# Antibody Fv variants against a RusA-like resolvase from Actinoplanes

Target (residues written without a prefix): MTAATGTRTWVLRFPAPAEWLSANKRYKRRPDVAIRAWRQATALHARSAQLPRDLQQISVYATLHFTNDRRRDAHNYMAVVKCCVDGLVDYGLIPDDRREHLLWTAITEGDKVPAGPLKALGEIELRIVAEAS

Starting Fv (heavy chain H: and light chain L:, each numbered sequentially): VH: EVQLQQSGVELVRAGSSVKMSCKASGYTFTSYAINWVKQRPGQGLEWIGYNRPGTDSTTYNEKFKGKTTLTVDKSSNTAYMQLRSLTSEDSAVYFCARVLETSSGGLMEYWGQGTTLTVSS VL: DIQMTQIPSSLSASLGDRVSISCRASQDIDLLLNWYQQKPDGTIKLLIYFASMLVSGVPSRFSGSGSGTDYSLTISNLEQEDIATYFCQQFDANPFTFGGGTKLEIK

Nothing here was tested at the bench: all structures and effects on binding are model predictions.

## L:Phe50Asn and L:Ser56Leu

In CDR-L2, L:Phe50 rests against Leu44, His45 and Ser48 on a target helix, while L:Ser56 grazes the loop at Leu118, Lys119 and Ala120. What happens if they become Asn and Leu?

Prediction: The swaps are expected to reduce affinity sharply, and the starting design remains the parent sequence. No reliable binding arrangement emerges. A small polar amide probably cannot replace the ring's broad contact, though L:Leu56 may contribute.

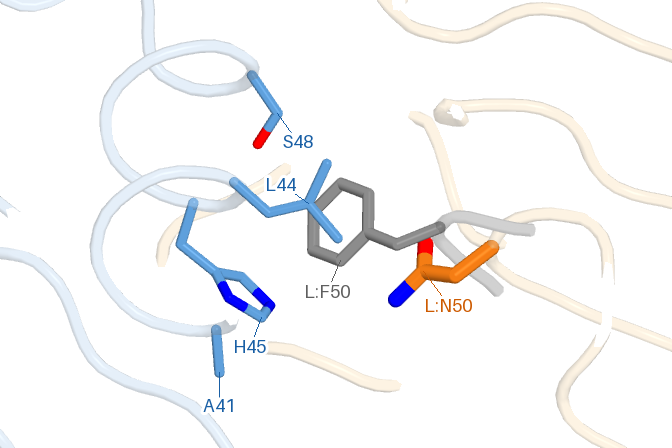
L:Phe50Asn beside Leu44, His45 and Ser48, with the old side chain gray, the new one orange and target residues blue. Each close-up shows one of several predicted models, with close polar atoms joined by dashes; a bond that most other predictions lack is treated as absent in the text.

## H:Ser104Lys and L:Leu32Ile

H:Ser104 in CDR-H3 touches Ser48, and L:Leu32 in CDR-L1 lies against Arg47. How do Lys and Ile fare here?

Prediction: This variant is predicted to destabilize the complex and is dropped. Its placement is uncertain. Lysine may bring unwelcome charge near Arg47, or isoleucine's earlier branch may fit the helix poorly.

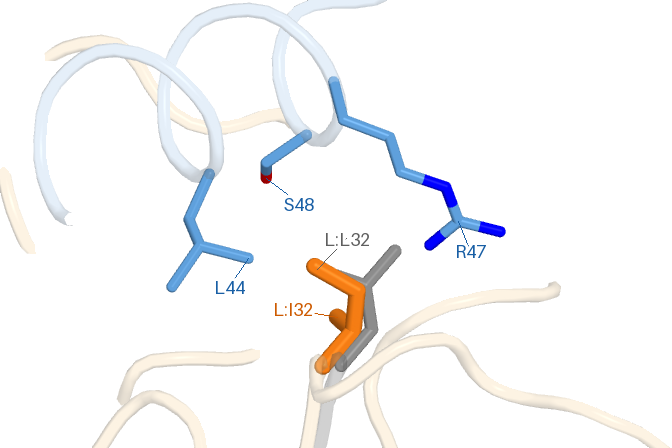
L:Leu32Ile with Leu44, Arg47 and Ser48.

## H:Glu101Ala, H:Thr102Arg, H:Met108Leu and H:Glu109Phe

Within CDR-H3, H:Glu101 contacts Phe14 and His45 and hydrogen-bonds to Ser48. H:Thr102 brushes Val11 and Arg13, while H:Met108 and H:Glu109 have no lasting target contact. What comes of swapping all four?

Prediction: The combination is expected to enhance affinity greatly and becomes the parent sequence. H:Ala101 keeps the Phe14 contact. H:Arg102 lies along Arg13, pairs with it backbone to backbone, and forms a salt bridge with Glu125. H:Phe109 reaches Leu118, while H:Leu108 stays clear of the target. Strand pairing, charge matching and added hydrophobic contact could all help, but no swap is isolated.

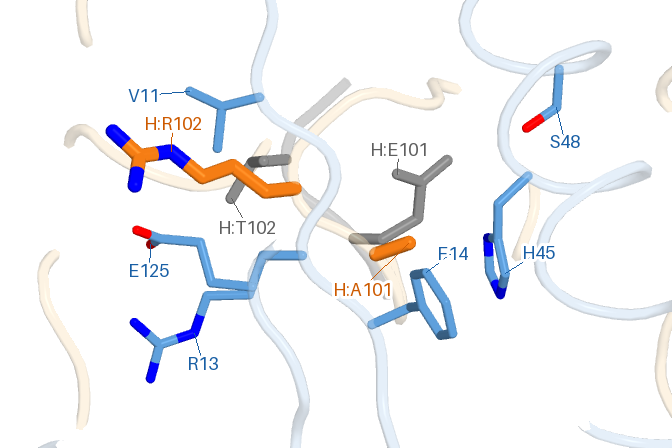
H:Glu101Ala and H:Thr102Arg with Val11, Arg13, Phe14, His45, Ser48 and Glu125.

## H:Ser104Ala and L:Met53Leu

H:Ser104 now only skims Ser48, and L:Met53 in CDR-L2 leans on Gln40 and Ala41. What do Ala and Leu do in their place?

Prediction: The pair is expected to reduce affinity, so the parent sequence stands. H:Ala104 grazes His45 and Ser48, but L:Leu53 loses touch with the target, perhaps because it is shorter than methionine. L:Ser56 gains contact with Leu118 while losing its hydrogen bond to the Lys119 backbone.

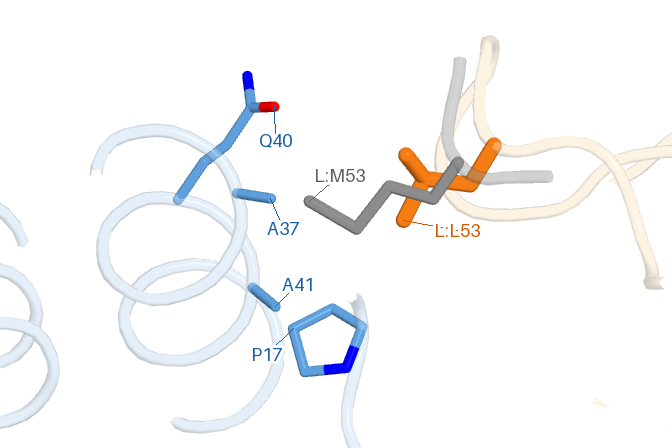
L:Met53Leu with Pro17, Ala37, Gln40 and Ala41.

## L:Leu31Lys and L:Phe50Arg

L:Leu31 in CDR-L1 touches Leu44, and L:Phe50 covers Leu44 and His45. What if both become basic?

Prediction: These swaps are predicted to destabilize the complex severely and are discarded. The model cannot place the Fv with confidence. Hydrophobic Leu44 is probably a poor partner for charged groups, especially with Arg47 nearby.

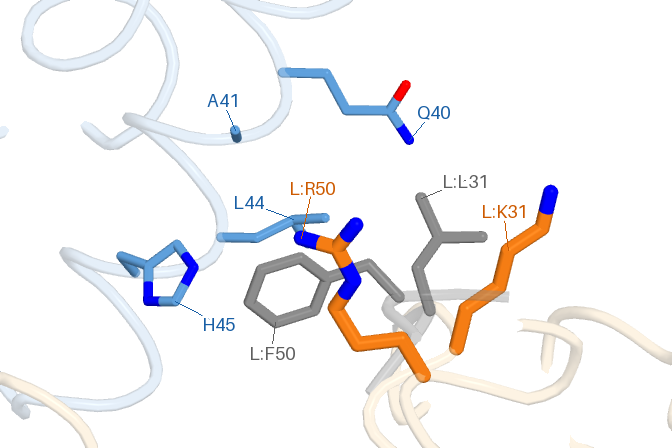
L:Phe50Arg and L:Leu31Lys with Gln40, Ala41, Leu44 and His45.

## H:Ser104Asp, L:Tyr49Phe, L:Phe50Val and L:Ser56Phe

H:Ser104 skims Ser48, and framework residue L:Tyr49 skims Pro17. L:Phe50 covers Leu44 and His45, and L:Ser56 hydrogen-bonds to the backbone of Leu118 and Lys119. How does the complex respond to swapping them together?

Prediction: They are expected to reduce affinity steeply, and the parent sequence is kept. No dependable binding mode appears. Valine is hydrophobic but may be too small for position 50, and L:Phe56 lacks serine's hydroxyl; the separate effects are unknown.

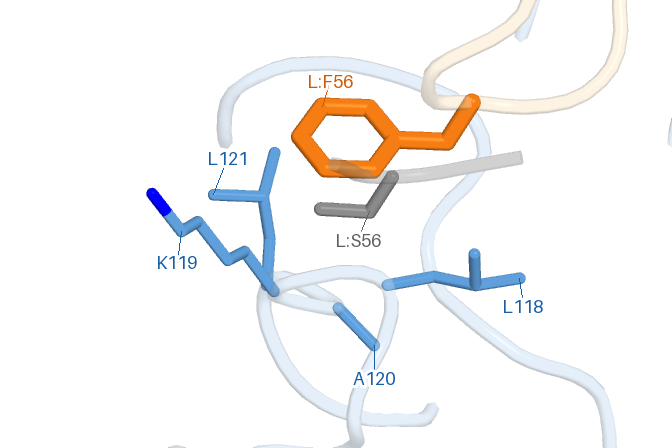
L:Ser56Phe beside the loop from Leu118 to Leu121.

## H:Phe109Trp and L:Phe50Ser

H:Phe109 sits against Leu118, and L:Phe50 against Leu44 and His45. What follows from enlarging the first to Trp and shrinking the second to Ser?

Prediction: The variant is predicted to destabilize the complex greatly and is set aside. Its position on the target is unresolved. Serine probably leaves the helix uncovered, so little can be concluded about H:Trp109 itself.

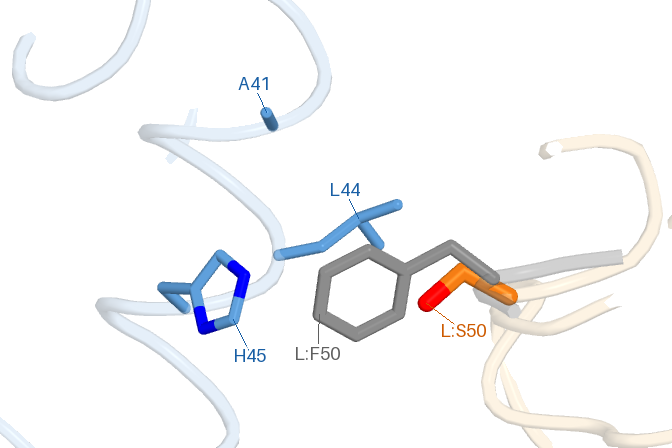
L:Phe50Ser with Ala41, Leu44 and His45.

## L:Leu31Ile and L:Phe50Lys

L:Leu31 and L:Phe50 share Leu44, with the ring also touching His45. What is the effect of Ile and Lys?

Prediction: Together they are expected to reduce affinity heavily, leaving the parent sequence unchanged. No convincing complex results. Isoleucine preserves hydrophobic character, so trading a flat ring for a flexible, charged chain seems the likelier cause.

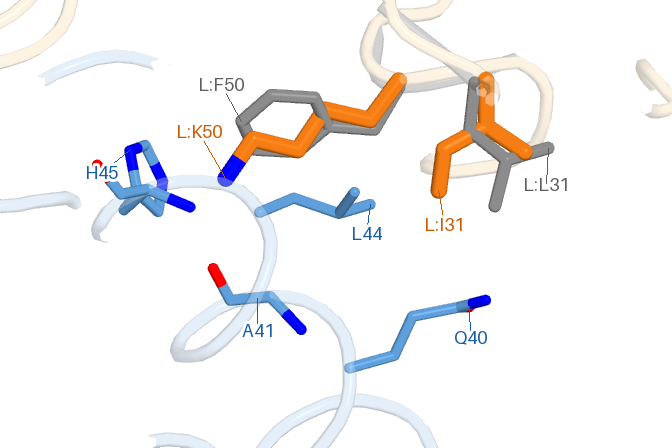
L:Phe50Lys and L:Leu31Ile laid onto the parent sequence's pose, with Gln40, Ala41, Leu44 and His45.

## H:Ala101Asp, H:Arg102Tyr, L:Leu32Glu and L:Met53Asn

H:Ala101 touches Phe14, and H:Arg102 pairs with Arg13 and forms a salt bridge with Glu125. L:Leu32 meets Arg47 and Ser48, while L:Met53 meets Gln40 and Ala41. Where do these four swaps lead?

Prediction: The set is predicted to destabilize the complex drastically and is not kept. The Fv cannot be positioned reliably. Tyrosine cannot form the salt bridge, and aspartate may sit badly beside nonpolar Phe14, but the light-chain swaps could matter as much.

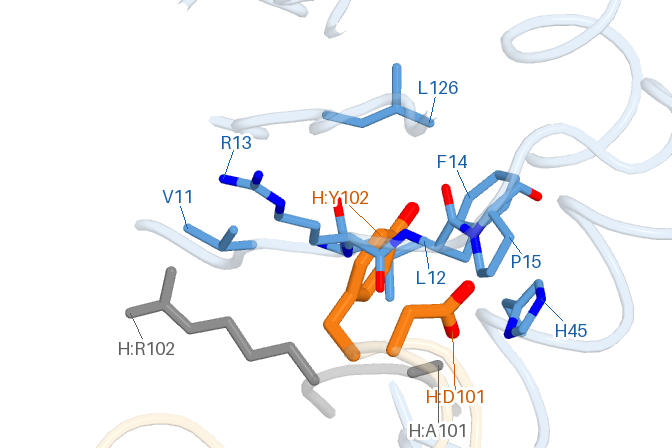
H:Arg102Tyr and H:Ala101Asp laid onto the parent sequence's pose, with Val11 to Pro15 and His45.

## L:Leu32Tyr and L:Tyr49His

L:Leu32 lies against Arg47 and Ser48, and L:Tyr49 just reaches Pro17. How do Tyr and His compare?

Prediction: This pair is expected to reduce affinity by a wide margin, so the parent sequence stays. L:Tyr32 keeps leucine's contacts and adds Leu44, including a hydrogen bond to its backbone. L:His49 makes no lasting contact, and H:Ala101 leaves Phe14. That separation may matter, but the contacts do not fully explain so large a loss.

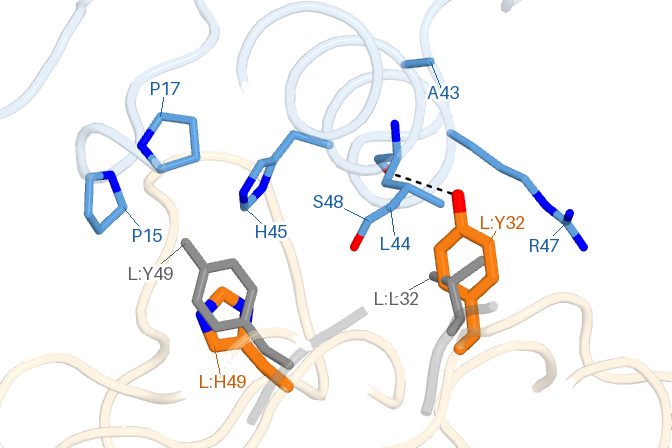
L:Leu32Tyr and L:Tyr49His with Pro15, Pro17, Leu44, Arg47 and Ser48.

## H:Tyr32Trp, H:Leu107His, L:Leu32Ile and L:Ser52Pro

H:Tyr32 in CDR-H1 lightly touches Arg13 and Glu123, H:Leu107 brushes His45, and L:Ser52 brushes Gln40. L:Leu32 rests on Arg47 and Ser48. What happens when all four change?

Prediction: The swaps are predicted to destabilize the complex strongly and are abandoned. No trustworthy arrangement is found. Proline may distort CDR-L2 near L:Phe50, and L:Ile32 again accompanies a loss, though neither is tested alone.

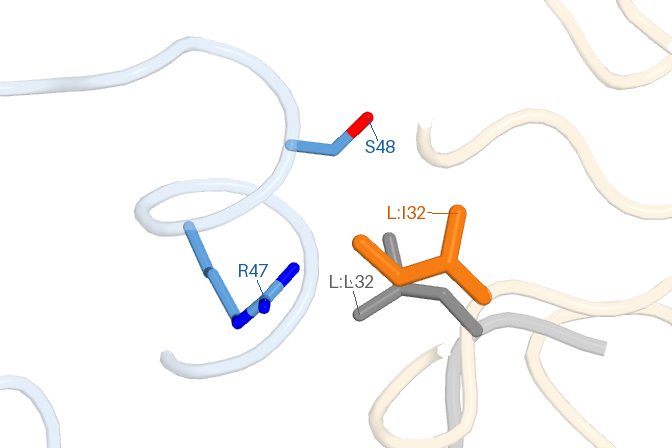
L:Leu32Ile with Arg47 and Ser48.

## H:Ala101Glu and L:Met53Gln

H:Ala101 contacts Phe14, and L:Met53 contacts Gln40 and Ala41. What does restoring the original glutamate do alongside Gln at position 53?

Prediction: The variant is expected to reduce affinity and is not carried forward. H:Glu101 touches and hydrogen-bonds to His45, but L:Gln53 disengages and the Fv shifts. H:Leu100 moves from Pro15 to Leu118, and H:Ser103 gains Leu12. The bonds from H:Arg102 to the Arg13 backbone and from L:Ser56 to the Lys119 backbone disappear. The larger residue at 101 may pull CDR-H3 out of its strand pairing.

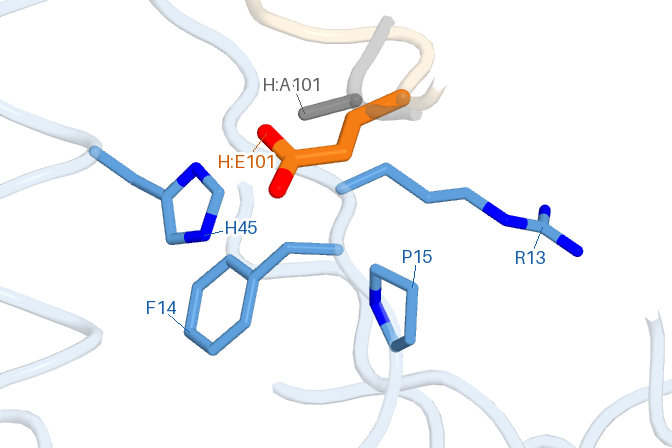
H:Ala101Glu with Arg13, Phe14, Pro15 and His45.

## H:Tyr32Asp and L:Leu31Trp

H:Tyr32 grazes Arg13 and Glu123, while L:Leu31 touches Leu44. How do a short acid and a large ring perform here?

Prediction: They are predicted to destabilize the complex, and the parent sequence is retained. L:Trp31 still meets Leu44, but H:Asp32 has no stable target contact. H:Ser104 gains a hydrogen bond to Ser48, whereas H:Arg102 loses Arg13 and L:Ser56 loses its bond to Lys119. H:Arg98 also approaches the like-charged Lys119. Repulsion and lost strand pairing plausibly outweigh the gain.

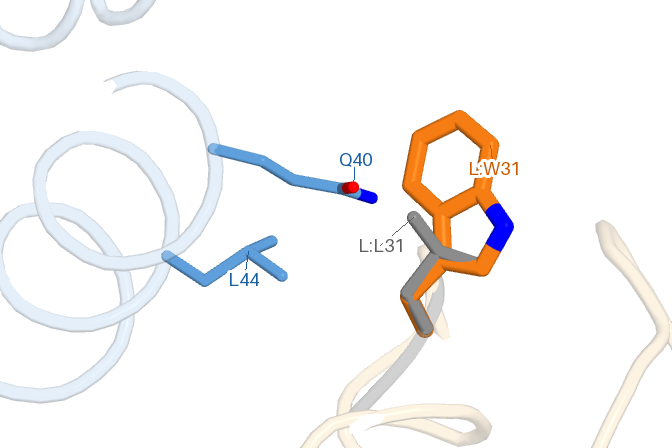
L:Leu31Trp with Gln40 and Leu44.

## H:Ser103Asp and L:Phe50Tyr

H:Ser103 hydrogen-bonds to the Val11 backbone, and L:Phe50 covers Leu44 and His45. What results from Asp and Tyr?

Prediction: These swaps are expected to reduce affinity substantially and are left behind. The binding geometry is uncertain. Tyrosine keeps the ring, so either its hydroxyl is hard to accommodate or aspartate disrupts the contact with the strand, or both.

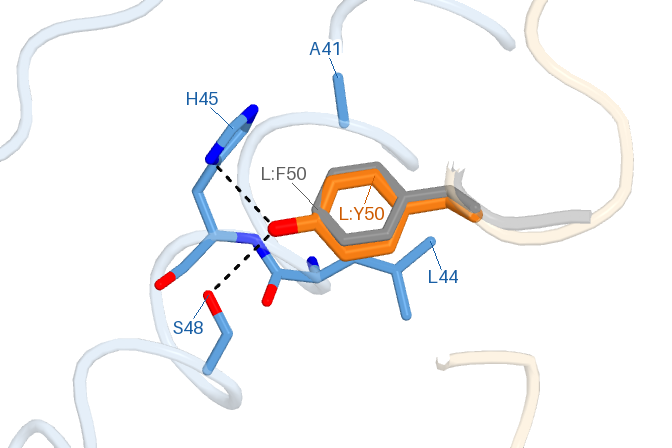
L:Phe50Tyr with Ala41, Leu44, His45 and Ser48.

## H:Tyr110Met and L:Met53Lys

H:Tyr110 in CDR-H3 has no persistent target contact, and L:Met53 leans on Gln40 and Ala41. What do Met and Lys bring?

Prediction: The pair is expected to enhance affinity and becomes the parent sequence. H:Met110 settles against Pro117, and L:Lys53 hydrogen-bonds to Gln40. Glu123 gains a hydrogen bond from H:Tyr32 and a salt bridge with H:Arg102, and H:Leu100 reaches Leu118, although L:Ser56 loses its bond to Lys119. Flexible methionine may suit the nonpolar proline, and lysine may offer reach that Leu and Gln lack; either swap could drive the gain.

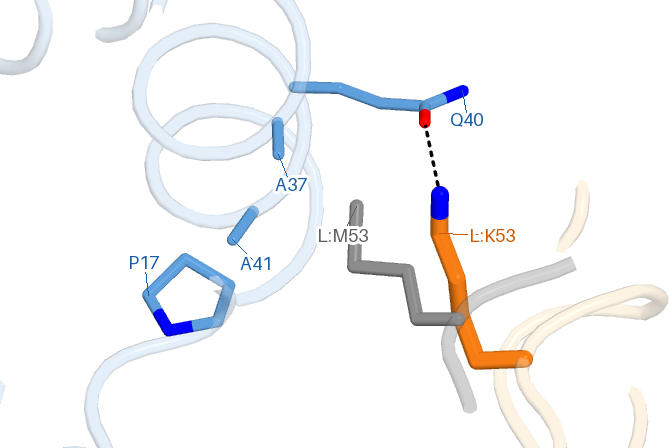
L:Met53Lys with Pro17, Ala37, Gln40 and Ala41.

## The final design

The best design carries H:Glu101Ala, H:Thr102Arg, H:Met108Leu, H:Glu109Phe, H:Tyr110Met and L:Met53Lys. Its interface is modelled with confidence, and its predicted affinity is far above that of the starting design.

Final sequence: VH: EVQLQQSGVELVRAGSSVKMSCKASGYTFTSYAINWVKQRPGQGLEWIGYNRPGTDSTTYNEKFKGKTTLTVDKSSNTAYMQLRSLTSEDSAVYFCARVLARSSGGLLFMWGQGTTLTVSS VL: DIQMTQIPSSLSASLGDRVSISCRASQDIDLLLNWYQQKPDGTIKLLIYFASKLVSGVPSRFSGSGSGTDYSLTISNLEQEDIATYFCQQFDANPFTFGGGTKLEIK

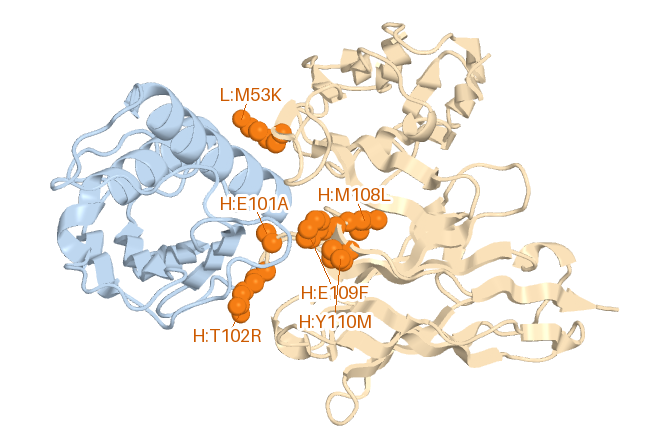
The whole final complex, with the target pale blue, the binder pale orange and side chains that differ from the start as orange spheres.

## What does this target want from a binder?

On the helix, the predictions favor hydrophobic cover for Leu44 and His45 from L:Phe50 and L:Leu31. Every variant replacing L:Phe50 is predicted to bind far more weakly, though each carries other swaps too. Arg47 is met by L:Leu32 and by salt bridges from L:Asp30 and L:Asp92, two acids never varied. Gln40 appears to suit a long side chain at L:53, such as lysine with its hydrogen-bond donor.

Along the strands, they favor backbone pairing of H:Arg102 and H:Ser103 with Arg13, a small H:Ala101 beside Phe14, and H:Leu100 on Pro15. Glu123 takes a positive charge from H:Arg102 and a hydrogen bond from H:Tyr32. At the Pro117 and Leu118 loop, they favor nonpolar side chains such as H:Phe109 and H:Met110.

With the caution that no swap is tested alone, the predictions argue against charge beside Leu44, acids at H:101 to H:104, replacing L:Leu32, and gaining a hydrogen bond at the cost of the pairing with Arg13.